User: The target is the protein-export protein SecB, from Pseudomonadota.

Target sequence: MSDQGFAGNPGGNGHSNGNGDGADPQAPRVQVVAQFVRDLSFENPGAPGNAPGRPQIDFGVDLQAKRLEGEHYEVELKLRVSAKVEEKPMFLLELVYAGLFLIQNVPEDVIQRVLLIDGPHLLFPFARRIVADAVRDGGMPPLMIEPIDFAGLYRAKQLELQQQQASGQTVV

Starting minibinder sequence: EKVSIKLSEGPADVDPEVLQRFLRIALLLLRRFGEDAEVSVQFTKEKDEDDGDEYYHLRITIRSKGRESRIRLRFRQ

This is the structural model for those sequences.
Amino acid sequence: MSDQGFAGNPGGNGHSNGNGDGADPQAPRVQVVAQFVRDLSFENPGAPGNAPGRPQIDFGVDLQAKRLEGEHYEVELKLRVSAKVEEKPMFLLELVYAGLFLIQNVPEDVIQRVLLIDGPHLLFPFARRIVADAVRDGGMPPLMIEPIDFAGLYRAKQLELQQQQASGQTVV
Amino acid sequence: EKVSIKLSEGPADVDPEVLQRFLRIALLLLRRFGEDAEVSVQFTKEKDEDDGDEYYHLRITIRSKGRESRIRLRFRQ
């Protein structure tokens, strides 16, 4: 993306859209403005006796999104990795990886899906690399966390809300 | 590329291998910024009240272009 931006190539208008022939300022746009580590915590208590067993990995994911000024939004991808060998802690890693997004000409309900599905999906490969690098540089075996189904997480939440509405249930 | 590191306080008897591991992680994160950054480093040794063991703590704050990152590393001596 060196000098054209996301406006696309307006070419000779071979497509059926005769809508002005230039970049459409009303077209939907989602742009990653910046990414950065907001918080990284790594704890290695040092397994007593150098236990050589295969580590058990407990992995947690949490997402947070909020609107900033104007058409800017922030997504935080929160990852937690806890490793144990024979019930003794080997390491604990927590990462908050943030992305700043510019979202234009997108309906409000679609923005939520962008922030909770597409945003985390874009951030995850970078966050995964940081986790792997931190674990390796901390002297531990290589760790590659598995891909996360953000769309599935979003759908499960929406189904839960829909079932509450269909049942007429009042949340206590 | 300009990086300045200030230690506000540091343990007198740190194991060099421990320090090297901390610095590697810090350098990894600094390279991701890829530009001038102000780096503040606090390296301490603290006793955990729950288990009575001493731990090294490295706290790094990186500021670049109005953003702030915090890195906290903790491991047993």

Model: Every structure and outcome here comes from computational prediction of the binding interface, not from measurement.

User: The first step changes the binder's arginine 21 to histidine and arginine 74 to asparagine. What happens?

Model: The design ranks lower than the start, which remains the current lead. Binder Arg74 normally forms a salt bridge with target Glu43, while Arg21 only grazes target Asp137 and Gly138. The mutant has no reliable pose. Losing that charge pair may matter, but neither mutation is tested alone.

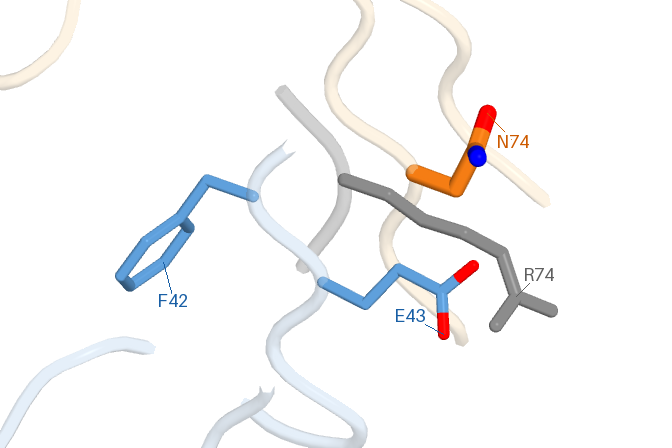
Arginine 74 to asparagine near target Phe42 and Glu43, with the old side chain gray, the new one orange and target residues blue. Throughout, dashed lines are the polar contacts of just the one model drawn; the text counts only contacts that most of the models share.

User: What about tyrosine 55 to lysine with glutamate 68 to aspartate?

Model: A predicted loss, so both are dropped. In the starting binder, Tyr55 rests against target Pro45, a typical ring-on-ring contact, and Glu68 brushes target Phe36, Val37 and Arg38. The mutant cannot be placed with confidence, leaving each mutation's share unclear.

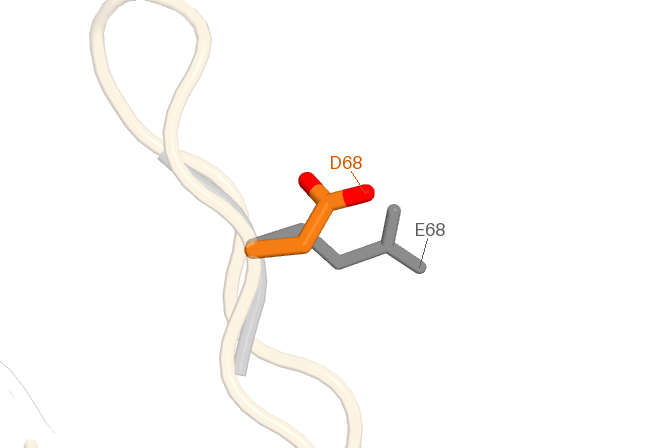
Glutamate 68 to aspartate, with no target residue near enough to draw.

User: And leucine 73 to phenylalanine with arginine 76 to glycine?

Model: The predicted effect is positive, and this becomes the current lead. On the binder's fourth strand, Leu73 packs only against target Phe42, whereas Phe73 also reaches Leu40, Ala134, Asp137 and Gly138. Arg76 hardly touches the target, but Gly76 makes a backbone hydrogen bond with target Asn44. Binder Phe75 also settles against target Phe42 and Gly138, though binder Arg72 loses its salt bridge to target Asp39. Fuller packing and longer strand pairing could both contribute.

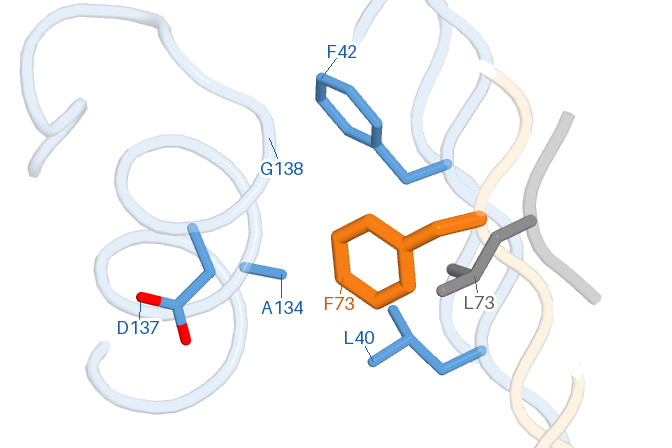
Leucine 73 to phenylalanine among target Leu40, Phe42, Ala134, Asp137 and Gly138.

User: What does arginine 21 to lysine do?

Model: It is predicted to be harmless, with no gain, so arginine stays. Arg21, on the binder's first helix, now lies against target Asp137. Lysine keeps the positive charge but makes only glancing contact.

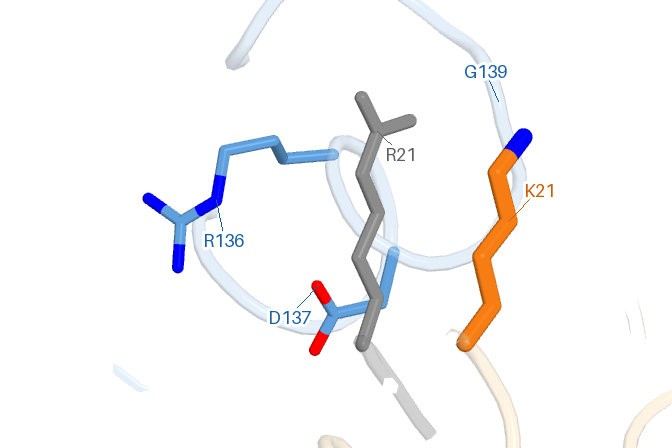
Arginine 21 to lysine beside target Arg136, Asp137 and Gly139.

User: How about leucine 29 to methionine?

Model: It ranks about level and is not kept. Leu29, on the same helix, has no lasting target contact in the current lead, and methionine merely skims target Asp137.

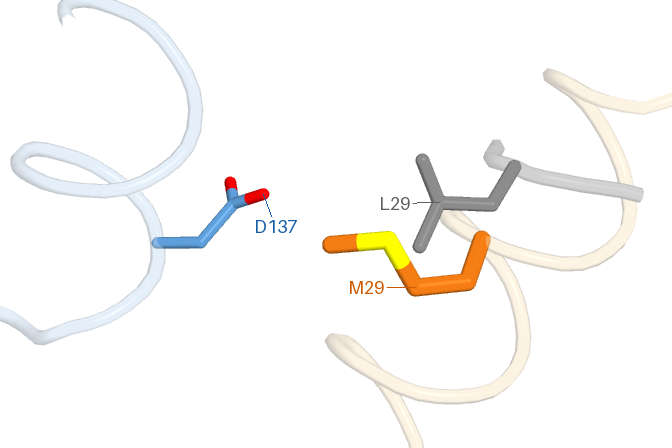
Leucine 29 to methionine near target Asp137, with the old binder overlaid on the new pose.

User: Valine 18 to isoleucine, together with arginine 21 to leucine?

Model: The pair is expected to hurt and is discarded. Binder position 18 makes no steady target contact with either side chain. At 21, leucine scarcely reaches target Asp137 and removes a positive charge beside that acid, making it the likelier cause.

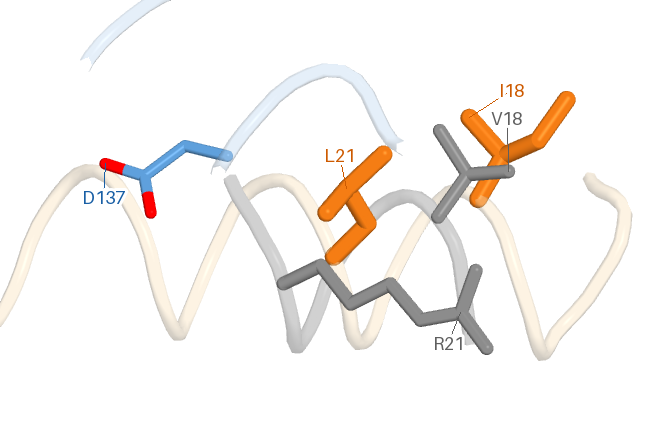
Arginine 21 to leucine and valine 18 to isoleucine, with target Asp137 and the old binder overlaid on the new pose.

User: What follows from phenylalanine 22 to leucine and leucine 28 to methionine?

Model: The predicted effect is neutral, so the current lead stands. The pose shifts: binder Leu22 meets target Pro45, where phenylalanine only grazed Asp137, and position 28 gains contact with target Asp133. Binder Ile25 and Arg32 pick up target Phe42 and Ile130, respectively. However, binder Phe73 leaves target Ala134 and Gly138, and binder Arg74 stops packing against target Glu43. Helix gains seem to offset strand losses.

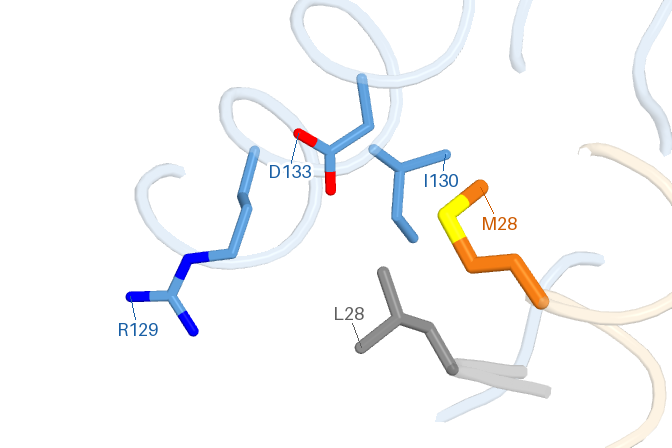
Leucine 28 to methionine near target Arg129, Ile130 and Asp133.

User: And arginine 70 to histidine?

Model: No real change is predicted, and it is not adopted. Either residue hydrogen-bonds to target Arg38 and Leu40 through the backbone, which probably explains the tolerance. Binder Arg72 regains its salt bridge with target Asp39, without evident benefit.

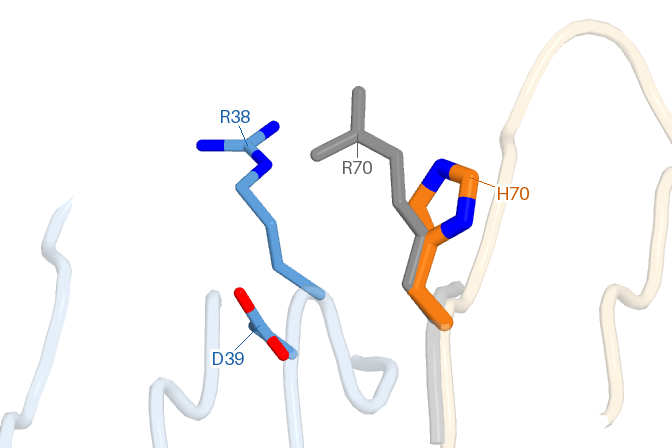
Arginine 70 to histidine beside target Arg38 and Asp39.

User: What about glutamate 68 to aspartate by itself?

Model: It ranks far lower, so glutamate stays. Binder Glu68 only brushes target Phe36 through Arg38, yet shortening it leaves no dependable pose. The contacts don't explain this. Aspartate favors strands less than glutamate does, so it may unsettle the binder's pairing strand.

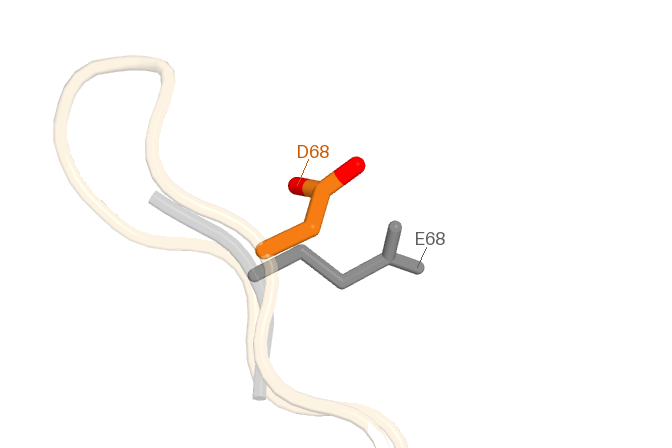
Glutamate 68 to aspartate, with no target residue within drawing range.

User: And arginine 21 to leucine alone?

Model: This is predicted to be harmful and is not kept. Like arginine, binder Leu21 packs against target Asp137, but binder Phe73 loses contact with target Gly138. An uncharged, branched side chain may fit poorly here, and this mutation could account for the earlier loss alongside isoleucine 18.

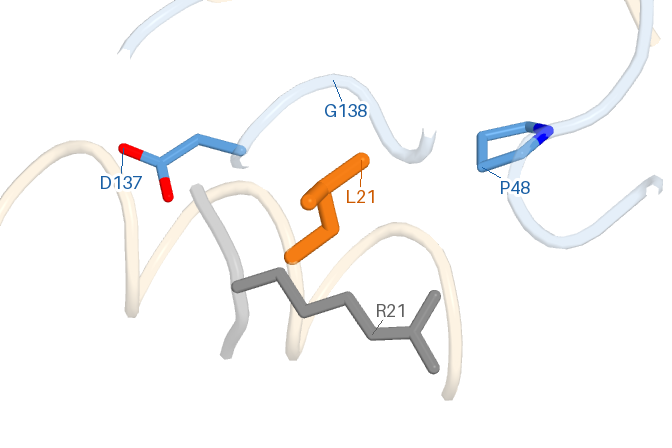
Arginine 21 to leucine near target Pro48, Asp137 and Gly138, with the old binder overlaid on the new pose.

User: What happens with arginine 67 to leucine plus glutamate 68 to aspartate?

Model: A large predicted loss leaves the current lead in place. Binder Arg67 ordinarily lies against target Phe36, with Glu68 touching lightly alongside, but the mutant's pose is uncertain. Aspartate 68 does similar damage alone, so this says little about leucine 67.

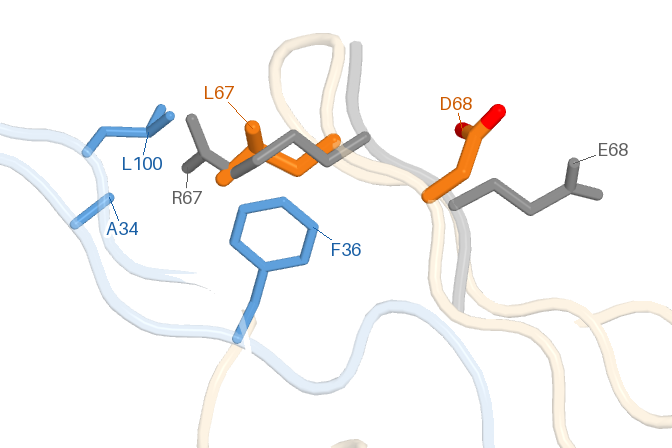
Arginine 67 to leucine and glutamate 68 to aspartate, with target Ala34, Phe36 and Leu100.

User: How do leucine 28 to asparagine and aspartate 53 to isoleucine fare?

Model: Together they rank higher and are carried forward. Binder position 28 has no steady target contact before or after, while position 53, on the third strand, goes from none to a light touch on target Pro45. So little changes that the contacts don't explain the gain, and neither mutation can take the credit.

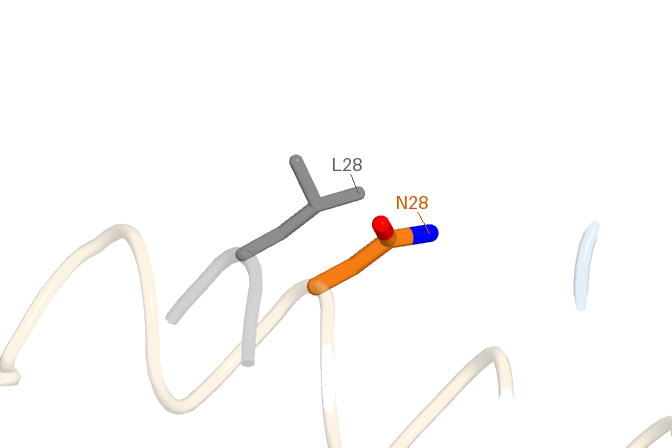
Leucine 28 to asparagine, with the old binder overlaid on the new pose and no target residue close enough to draw.

User: What about arginine 21 to phenylalanine?

Model: It is expected to help, and joins the current lead. Binder Arg21 by now only skims target Asp137 through Gly139, whereas Phe21 packs onto Gly138. Glycine leaves backbone exposed, which a flat ring may cover better than leucine can. Binder Asn28 and Arg32 also gain a hydrogen bond and a salt bridge, respectively, with target Asp137, although Arg32 approaches the like charge of target Arg136.

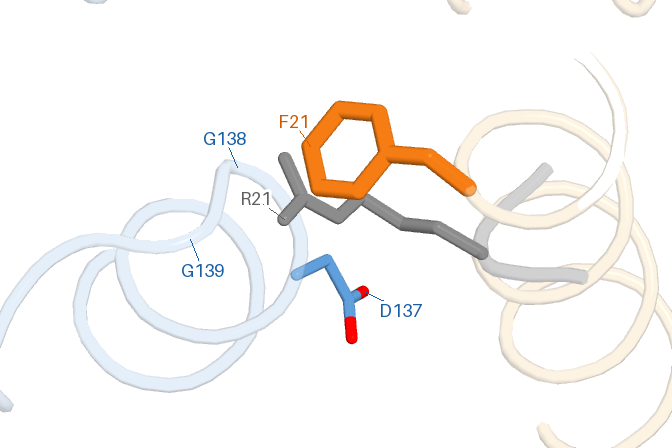
Arginine 21 to phenylalanine beside target Asp137, Gly138 and Gly139.

User: And leucine 29 to glutamine?

Model: The ranking hardly moves, so leucine stays. Binder Gln29 turns a faint contact with target Asp137 into a hydrogen bond. That acid already has polar partners, so another may add little.

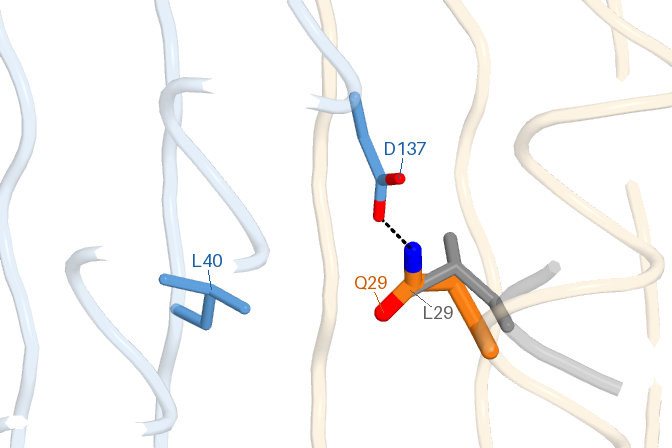
Leucine 29 to glutamine near target Leu40 and Asp137.

User: What do glutamate 1 to glycine and serine 64 to tryptophan do?

Model: The predicted effect is strongly negative, and both are dropped. Binder position 1 makes no steady contact either way. Unlike serine, Trp64 reaches the target, at Asp3 near its amino terminus, while binder Phe33 loses its packing against target Val37. The bulky ring may disturb the fit, though it is not tested alone.

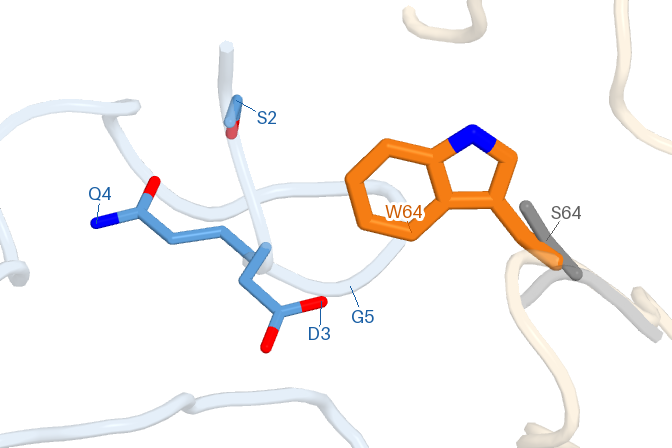
Serine 64 to tryptophan near target Ser2, Asp3, Gln4 and Gly5.

User: And arginine 70 to glutamine?

Model: It is predicted to be neither helpful nor harmful, so arginine stays. As with histidine, the backbone hydrogen bonds to target Arg38 and Leu40 persist, suggesting that the side chain matters little.

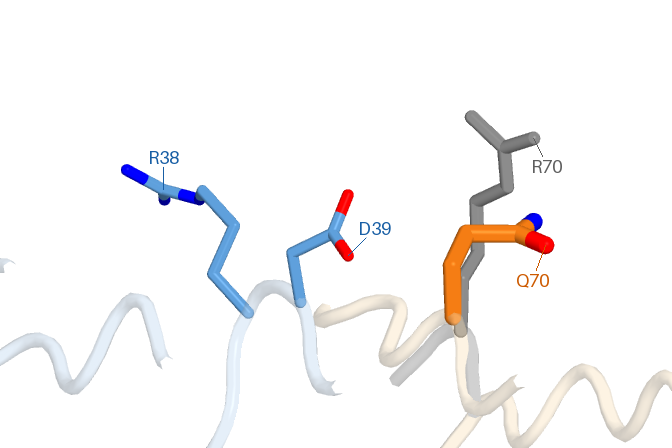
Arginine 70 to glutamine beside target Arg38 and Asp39.

User: Which design is best overall, and what does SecB want from a binder?

Model: The current lead, carrying Phe21, Asn28, Ile53, Phe73 and Gly76, ranks far higher than the start and has a confidently predicted interface.

Final sequence: EKVSIKLSEGPADVDPEVLQFFLRIALNLLRRFGEDAEVSVQFTKEKDEDDGIEYYHLRITIRSKGRESRIRFRFGQ

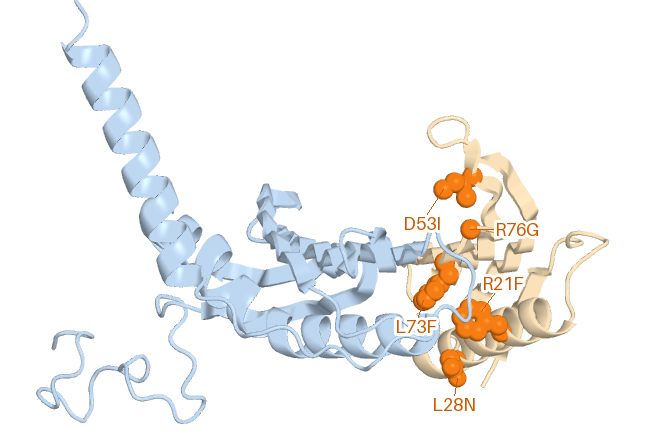
The final complex, with the target pale blue, the binder pale orange and side chains that differ from the start as orange spheres.

The predictions favor a binder strand that pairs with target Arg38 through Asn44, using the backbone at binder positions 70, 72, 74 and 76. Along it, they favor hydrophobic side chains, with Ile71 against target Leu40 and aromatic Phe73 and Phe75 against target Phe42 and Gly138. Binder Arg72 and Arg74 supply positive charge for target Asp39 and Glu43. At the flanks, binder Arg67, Phe33 and Tyr55 cover target Phe36, Val37 and Pro45, respectively.

On the binder's helix, the predictions favor phenylalanine at 21 over target Gly138, with Ile25 packing against target Asp137. Polar Asn28 and positive Arg32 also meet that acid, and Arg32 reaches target Asp133 too. Binder positions 29 and 70 tolerate the substitutions tried.

The predictions argue against aspartate at binder position 68 and leucine at 21. Tryptophan at 64, asparagine at 74 and lysine at 55 also call for caution, although each appears only alongside another mutation.